Antibody Fv variants against an FCB group phosphatidylinositol kinase

The target was a phosphatidylinositol kinase from the FCB group, or possibly one domain of it.

Target sequence: MRQAEIYRNGTLAGVITQYPEKRYEFRYTDEWFQNNALPAISLTLPKTQQVYQSDHLFPFFFNMLSEGVNRQLQARQLRIDEKDYFGLLIATAGADTIGAVTVKPLV

Starting heavy and light chains, each numbered sequentially: VH: QVQLVQSGAEVKKPGASVKVSCKAFGYTFTKSVIHWVRQAPGQGLEWVGWINPRVGQTNYAQKFQGRVTMTRDTSISTAYMELSRLRSDDTAVYYCARYLNNEDQMDIWGQGTMVTVSS VL: DIQMTQSPSSVSASVGDRVTIACRASESVGNYLNWYQQRPGKAPQLLIYAASKLQSGVPSRFSGSGSGTDFTLTINSLQPEDFATYYCQQIGSKDVTFGGGTKLEIK

Backbone model:
């Protein structure tokens, strides 16, 4: 099982979990979910529910990855499988963010 | 030294609830998942579930869904497992264990808490 | 759930013997397989993780092998302190399961 903390503007908003069978769960923290002044991380992950489950890496996080040849080169340099999208996410999204969202692996 | 110290033995009647505590020492409590595992007398190990102490996220074994609640208090580095509507077959030693993400192992175990359910 | 079948359920052996314990998963768990030792009245202790990796402080007479569905714990040259119960554990899915245990007794 791999987990990563999801920060928005430096504040912890939630946790993404990849289970070994390649299923994903995203959960907003109680504090972030209950605070109506704080936005959803993504329009595809609205705060209408606290927990999301998927058989694939959620589109918002997948879209944080490099694309095409750039993803292939990055995967080769990091020695991560090109199709290990979660591995690529946690290796690359800590400092290179989209919309003030950063990803910090839970070690 | 890294260790998990659990609350003392409990005796309960059927239909009651029990809340077992697990206090962490010697590491950053919020950086590791805590699993709960039980063992009935003379029996094998049975997984109950886990909690991520950073955010309170839980995952319960299907058998315990609806009867178990896992919580934590990060200010005192303590995880809790509460089991409700107790039955005699809930008599067991309950262990907490530290789980290391990315290594997928339970490296440090608490000493265990005996919970006896009898009429 | 992934069922874990351990065999034998018990084994009698002498100090100095070599013992092999088998663990079979009902479906592939990759290398997400751990081995634990439990002495009477004590908490379990981790011996092997990731199918074959020896935990720090564990004697080298312990070794693990296998991948997918079939796994083996081997104890070379048994010592008096090795008489205990051994459990395999799969952690290759959202739900964790243990094998039924193998009790190693003095002959």
């Amino acid at each position: 099982m791999r987990q990563a903390e999801i920060y928005r503007n430096g504040t912890l908003a939630g946790v993404i979990t990849q289970y070994p069978e390649k299923r994903y769960e995203f959960r907003y923290t109680d504090e972030w979910f209950q605070n109506n002044a704080l936005p959803a991380i993504s329009l595809t992950l609205p705060k209408t529910q606290q927990v999301y489950q998927s058989d694939h890496l959620f589109p918002f996080f997948f879209n944080m990855l490099s694309e095409g040849v750039n993803r292939q080169l990055q995967a080769r340099q990091l020695r991560i499988d090109e199709k290990d999208y979660f591995g690529l996410l946690i290796a690359t999204a800590g400092a290179d963010t989209i919309g003030a969202v950063t990803v910090k692996p839970l070690v | 030294q890294v260790q998990l110290v659990q609350s003392g033995a409990e005796v309960k009647k059927p239909g009651a609830s029990v809340k077992v505590s697990c206090k962490a020492f010697g590491y950053t409590f919020t950086k590791s998942v805590i699993h709960w595992v039980r063992q009935a007398p003379g029996q094998g190990l049975e997984w109950v579930g886990w909690i991520n102490p950073r955010v309170g996220q839980t995952n319960y074994a299907q058998k315990f869904q609806g009867r178990v609640t896992m919580t934590r208090d990060t200010s005192i580095s303590t995880a809790y497992m509460e089991l409700s509507r107790l039955r005699s077959d809930d008599t067991a030693v309950y262990y907490c264990a530290r789980y290391l993400n990315n290594e997928d192992q339970m490296d440090i175990w608490g000493q265990g808490t005996m919970v006896t359910v009898s009429s | 759930d992934i069922q874990m079948t351990q065999s034998p359920s018990s084994v009698s052996a002498s100090v100095g013997d070599r013992v092999t314990i088998a663990c079979r998963a009902s479906e592939s768990v990759g290398n997400y397989l751990n081995w634990y030792q439990q002495r009477p009245g004590k908490a379990p202790q981790l011996l092997i993780y990731a199918a074959s990796k020896l935990q720090s402080g564990v004697p080298s007479r312990f070794s693990g092998s296998g991948s997918g569905t079939d796994f083996t714990l081997t104890i070379n040259s048994l010592q008096p302190e090795d008489f205990a119960t051994y459990y395999c554990q799969q952690i290759g899915s959202k739900d964790v399961t243990f094998g039924g245990g193998t009790k190693l007794e003095i002959k």

No experimental measurements were used; all structures and binding effects are computational predictions.

The first round tested heavy p.Asn101Trp, and the model indicated essentially unaltered binding. In CDR-H3, Asn101 had rested against target Leu106, while the larger tryptophan also reached target Met1, Arg2 and Gln3. Elsewhere, heavy Arg54 lost its contact with target Leu12. Covering more surface here was apparently not enough, and the starting sequence remained the working design.

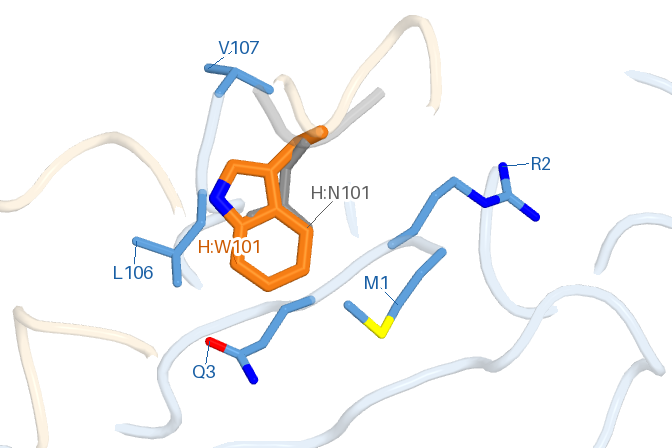
Heavy p.Asn101Trp, with the old side chain in gray, the new one in orange, and target Met1, Arg2, Gln3, Leu106 and Val107 in blue. In every panel, a dashed line is a polar contact in that particular model; some don't hold up in repeat predictions, and the text doesn't count them.

In the presence of heavy p.Asn101Gln, predicted binding appeared greatly enhanced. Glutamine kept the contact with target Leu106, added one with Arg2, and hydrogen-bonded to the target backbone at Gln3 and Leu106. It carries the same amide as asparagine on a side chain one methylene longer, which probably let it reach backbone groups that neither asparagine nor tryptophan had bonded to. The substitution entered the working design.

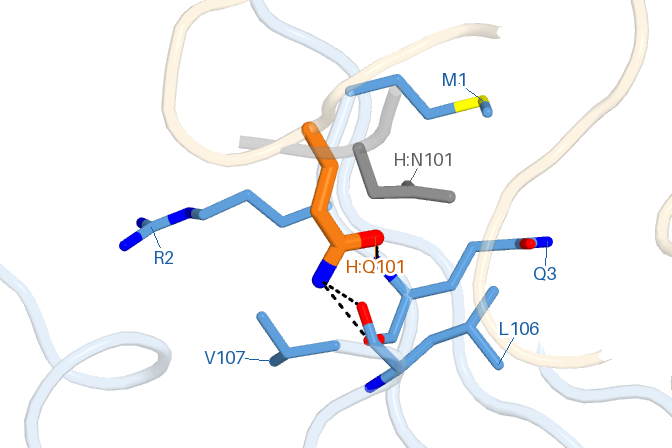
Heavy p.Asn101Gln beside target Met1, Arg2, Gln3, Leu106 and Val107.

With heavy p.Val55Tyr, modelled binding weakened sharply. Val55, in CDR-H2, had sat against target Leu12, Val15 and Thr29, a largely nonpolar patch suited to a compact aliphatic side chain. The tyrosine variant could not be placed reliably on the target, so crowding by the ring was only a plausible explanation. Valine stayed.

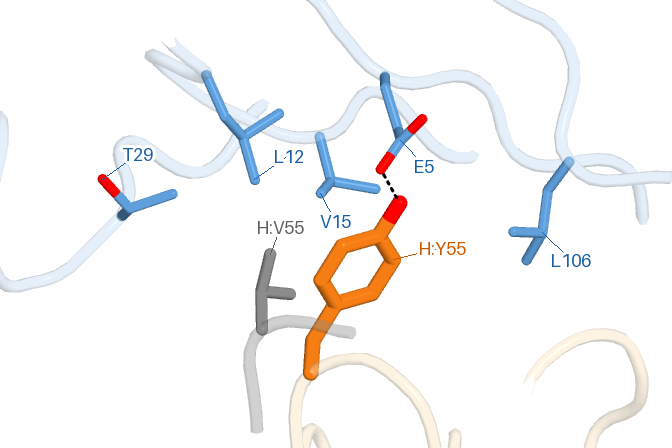
Heavy p.Val55Tyr with target Glu5, Leu12, Val15, Thr29 and Leu106.

Given light p.Tyr32Val, the model expected much diminished binding. This CDR-L1 tyrosine had lain against target Pro20, and aromatic faces generally pair well with proline rings. Valine may have been too short to stand in, although the variant gave no dependable structure in which to check this. The working design kept its tyrosine.

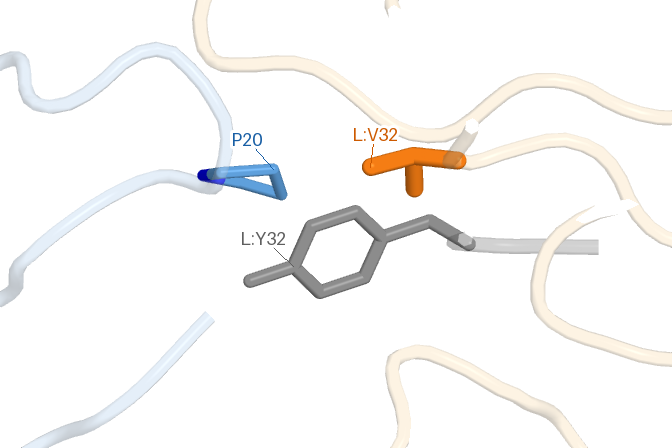
Light p.Tyr32Val beside target Pro20.

The next round's substitution, heavy p.Tyr99Arg, was expected to weaken the complex severely. From CDR-H3, Tyr99 had both leaned on target Met1 and hydrogen-bonded to its backbone. Arginine can donate hydrogen bonds too, but a flexible, charged chain is probably a poor replacement for a hydroxyl held on a rigid ring. The variant's binding geometry was uncertain, and it was set aside.

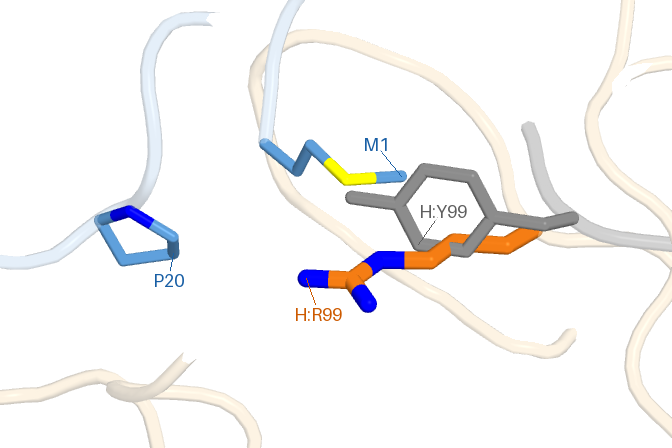
Heavy p.Tyr99Arg with target Met1 and Pro20.

Model output for heavy p.Val33Tyr showed strongly impaired binding. Val33, in CDR-H1, had only grazed target Met1, Gln3 and Leu106. Such light contact need not mean there is room to grow, and tyrosine may have overfilled the space, though no trustworthy arrangement of the complex emerged to confirm it. The substitution was not carried forward.

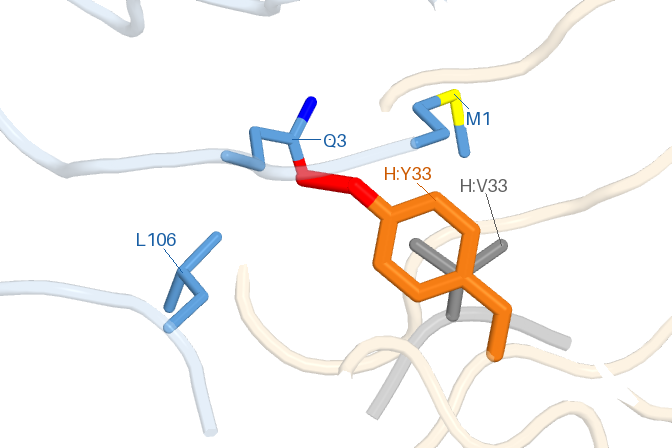
Heavy p.Val33Tyr near target Met1, Gln3 and Leu106.

In the presence of heavy p.Gln57Leu, computed binding appeared greatly diminished. Gln57, in CDR-H2, had hydrogen-bonded to target Gln3 and Glu25 while lying against Arg27. Leucine preserved the Arg27 contact but had no polar group for those bonds. Their loss was the likely cost, and new packing between heavy Asn52 and target Gln3 did not make up for it. Glutamine was retained.

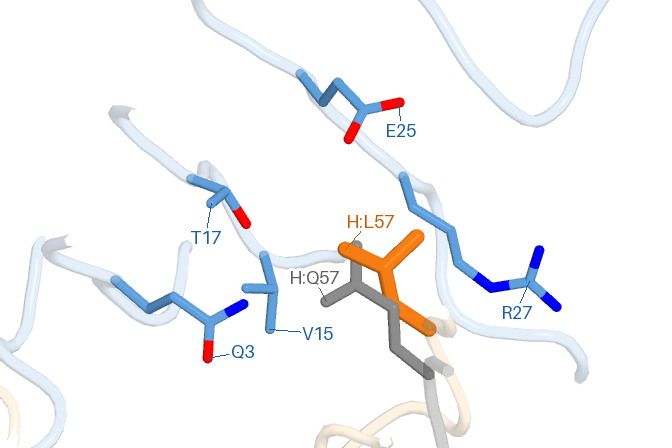
Heavy p.Gln57Leu with target Gln3, Val15, Thr17, Glu25 and Arg27.

With light p.Ile91Arg, predicted binding fell steeply. Ile91, in CDR-L3, had made only marginal contact with target Pro20, and the model could not settle on a placement for the variant, so the contacts did not explain the loss. A long, charged side chain might have disturbed the antibody's own loop packing. The working design was unchanged.

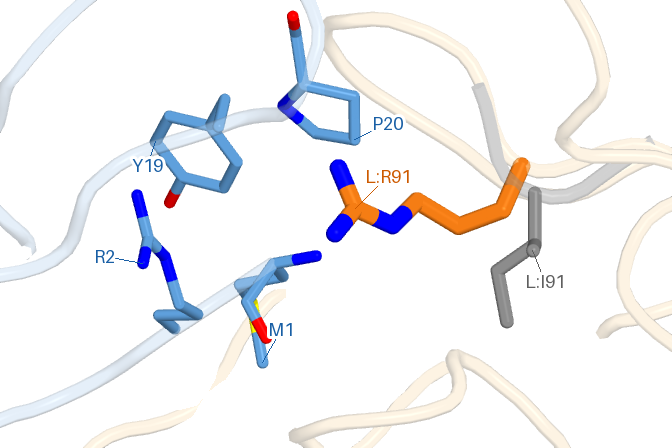
Light p.Ile91Arg laid onto the earlier design's pose, with target Met1, Arg2, Tyr19 and Pro20.

Given heavy p.Val33Thr, the model expected improved binding. Threonine, like valine, only brushed target Met1, Gln3 and Leu106. Elsewhere, heavy Gln101 gained contact with target Val107, while light Tyr32 lost its contact with target Pro20. Unlike tyrosine, threonine adds a hydroxyl while keeping valine's size and branching, and it may have let the neighbouring loops settle differently. Its own contacts did not account for the gain. Thr33 joined Gln101 in the heavy chain of the working design.

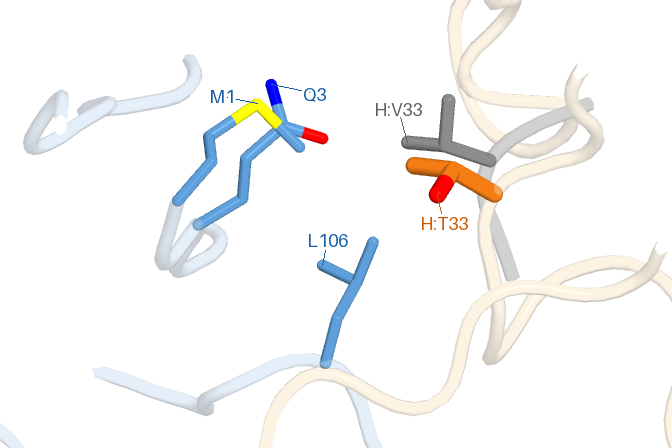
Heavy p.Val33Thr near target Met1, Gln3 and Leu106.

In the following round, light p.Gly92Trp was expected to strengthen the complex. The CDR-L3 glycine had scarcely reached the target loop at Pro20 and Glu21. Tryptophan lay against both residues, and its backbone hydrogen-bonded to that of Glu21. Heavy Thr33 also came to rest on target Met1, light Tyr32 regained target Pro20, and light Lys94 recovered a salt bridge to target Glu25 that the starting design had made. The broad indole ring plausibly steadied the light chain against this loop. The substitution was adopted.

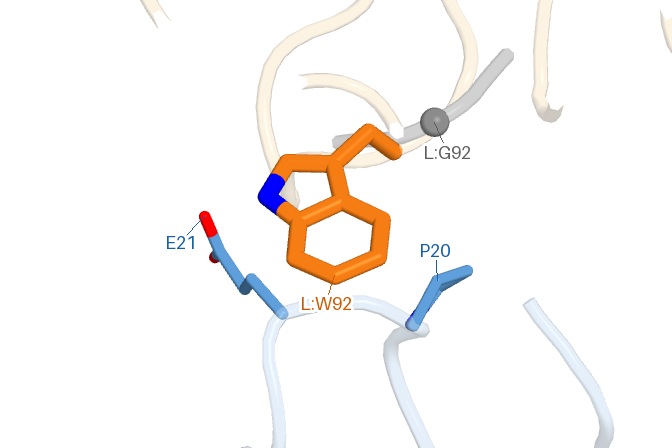
Light p.Gly92Trp beside target Pro20 and Glu21.

For heavy p.Val55Ile, the model returned about the same binding as for the working design. Valine at this stage touched target Leu12 and Val15, whereas isoleucine touched only Val15. The site seemed to tolerate a slightly larger branched hydrocarbon without benefiting from it, so valine remained.

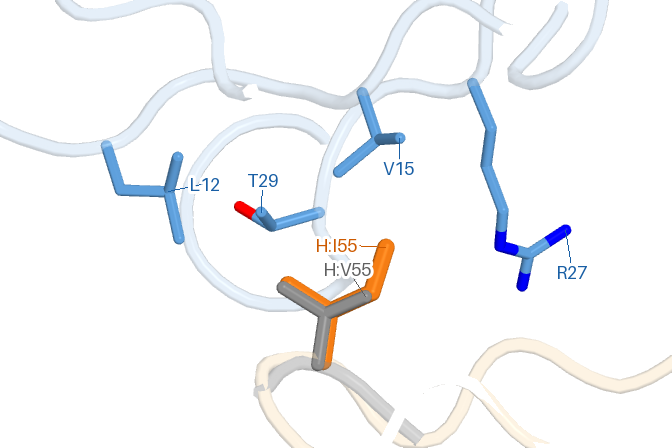
Heavy p.Val55Ile with target Leu12, Val15, Arg27 and Thr29.

In the presence of light p.Trp92Asn, predicted binding appeared diminished. Asparagine only skimmed target Pro20 and Glu21, much as glycine had, and the backbone hydrogen bond to Glu21 disappeared. So did the contact of heavy Thr33 with target Met1 and the salt bridge from light Lys94 to target Glu25. These interactions had arrived with tryptophan and left with it, which suggested that the large ring supported them. Tryptophan was kept.

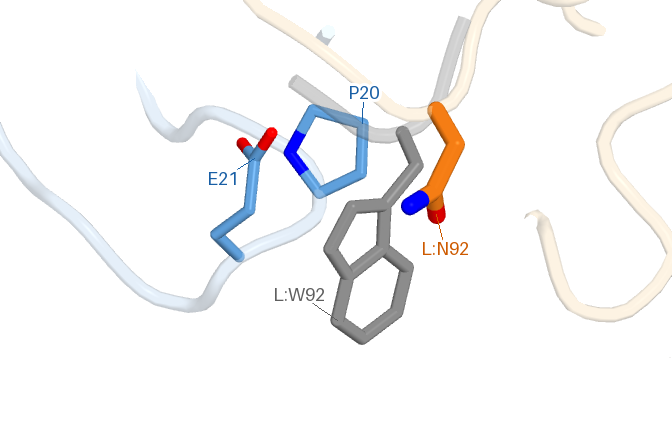
Light p.Trp92Asn beside target Pro20 and Glu21.

With heavy p.Val55Gln, modelled binding weakened greatly. Glutamine maintained valine's contacts with target Leu12 and Val15 and added Thr29, so lost contact was not the explanation. More likely, shielding a polar amide from water against nonpolar side chains carried a cost that no hydrogen bond to the target repaid. Together with the tyrosine and isoleucine rounds, this pointed to a site that prefers a compact, nonpolar residue. Valine again stayed.

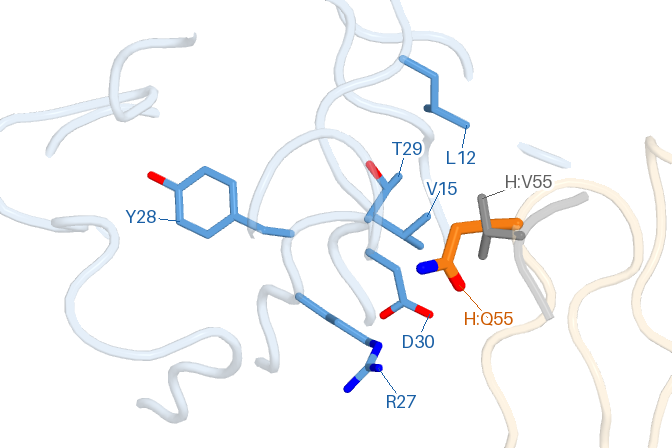
Heavy p.Val55Gln with target Leu12, Val15, Arg27, Tyr28, Thr29 and Asp30.

Given heavy p.Tyr99Ile, the model expected far weaker binding. Tyrosine's hydrogen bond to the backbone of target Met1 vanished, and isoleucine found no lasting contact with the target. Heavy Thr33 also lost Met1, and heavy Lys31 and Ser32 lost their hydrogen bonds to the backbone of target Val107. Heavy Lys31 instead leaned on Val107, heavy Trp50 met target Tyr19, and heavy Gln57 bonded to target Thr17, but these did not compensate. As with arginine, the likely deficit was tyrosine's combination of ring and hydroxyl. The substitution was dropped.

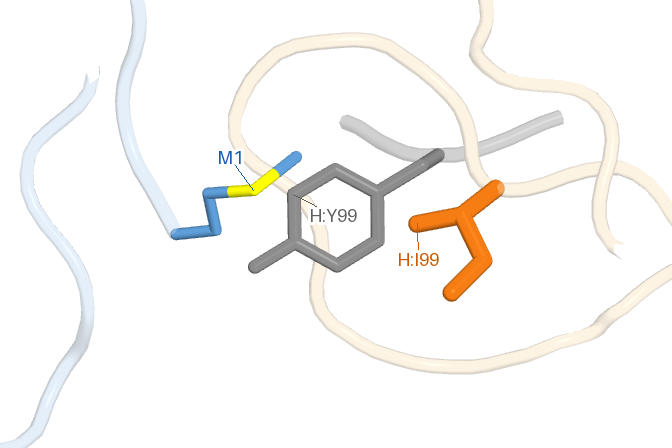
Heavy p.Tyr99Ile beside target Met1.

Heavy p.Gln57Ile was expected to weaken the complex substantially. Isoleucine kept glutamine's contact with target Arg27 and added Val15, but gave up the hydrogen bond to target Gln3. The bonds from heavy Lys31 and Ser32 to target Val107 were lost too, as was the contact of heavy Arg54 with target Leu12. As in the leucine round, nonpolar contact seemed unable to replace the amide's hydrogen bonding, and the working design kept glutamine.

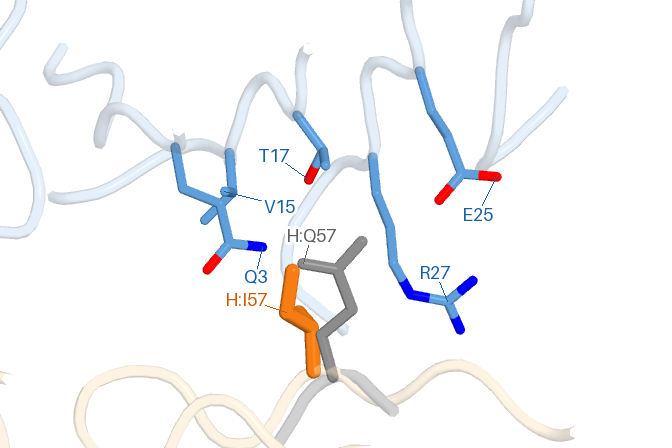
Heavy p.Gln57Ile with target Gln3, Val15, Thr17, Glu25 and Arg27.

The best design overall combined heavy p.Asn101Gln, heavy p.Val33Thr and light p.Gly92Trp. Its predicted binding was far better than that of the starting design, and its interface was modelled with confidence.

Final sequences: VH: QVQLVQSGAEVKKPGASVKVSCKAFGYTFTKSTIHWVRQAPGQGLEWVGWINPRVGQTNYAQKFQGRVTMTRDTSISTAYMELSRLRSDDTAVYYCARYLQNEDQMDIWGQGTMVTVSS VL: DIQMTQSPSSVSASVGDRVTIACRASESVGNYLNWYQQRPGKAPQLLIYAASKLQSGVPSRFSGSGSGTDFTLTINSLQPEDFATYYCQQIWSKDVTFGGGTKLEIK

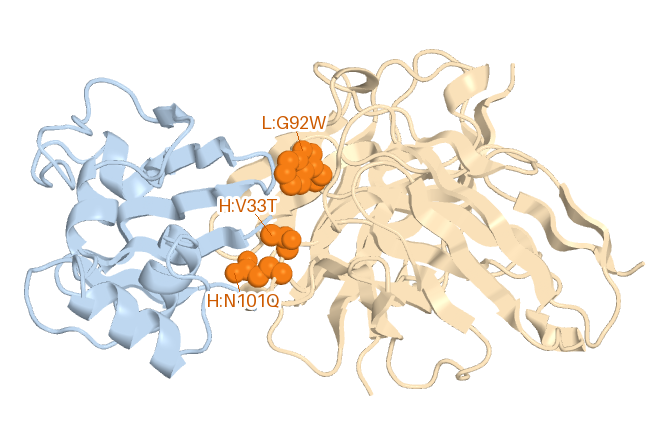
The whole final complex, with the target in pale blue, the binder in pale orange, and side chains that differ from the start as orange spheres.

The predictions favored a binder whose heavy chain held both ends of the target sequence, Met1 to Gln3 and Leu106 to Val107, largely through hydrogen bonds to the target backbone. Heavy position 101 did best with glutamine's longer amide, position 99 with tyrosine, and position 33 with the small, polar threonine. Heavy Lys31, Ser32, Trp50, Asn52 and Asp104 also engaged these ends, and heavy Arg54 formed a salt bridge with target Glu5, but none of these binder positions was varied.

On the target's strands, nearby heavy positions had opposite predicted preferences. Position 55 favored valine or isoleucine at the nonpolar patch around target Val15, while position 57 favored a glutamine able to bond to target Gln3. On the light chain, the model preferred aromatic rings at positions 32 and 92 against the target's Pro20 and Glu21 loop, accompanied by the salt bridge from light Lys94 to target Glu25.

The predictions disfavored tyrosine's bulk at heavy 33 or 55, a polar amide at heavy 55, aliphatic residues at heavy 57, replacing the tyrosine at heavy 99, arginine at light 91, and small side chains in place of the rings at light 32 and 92.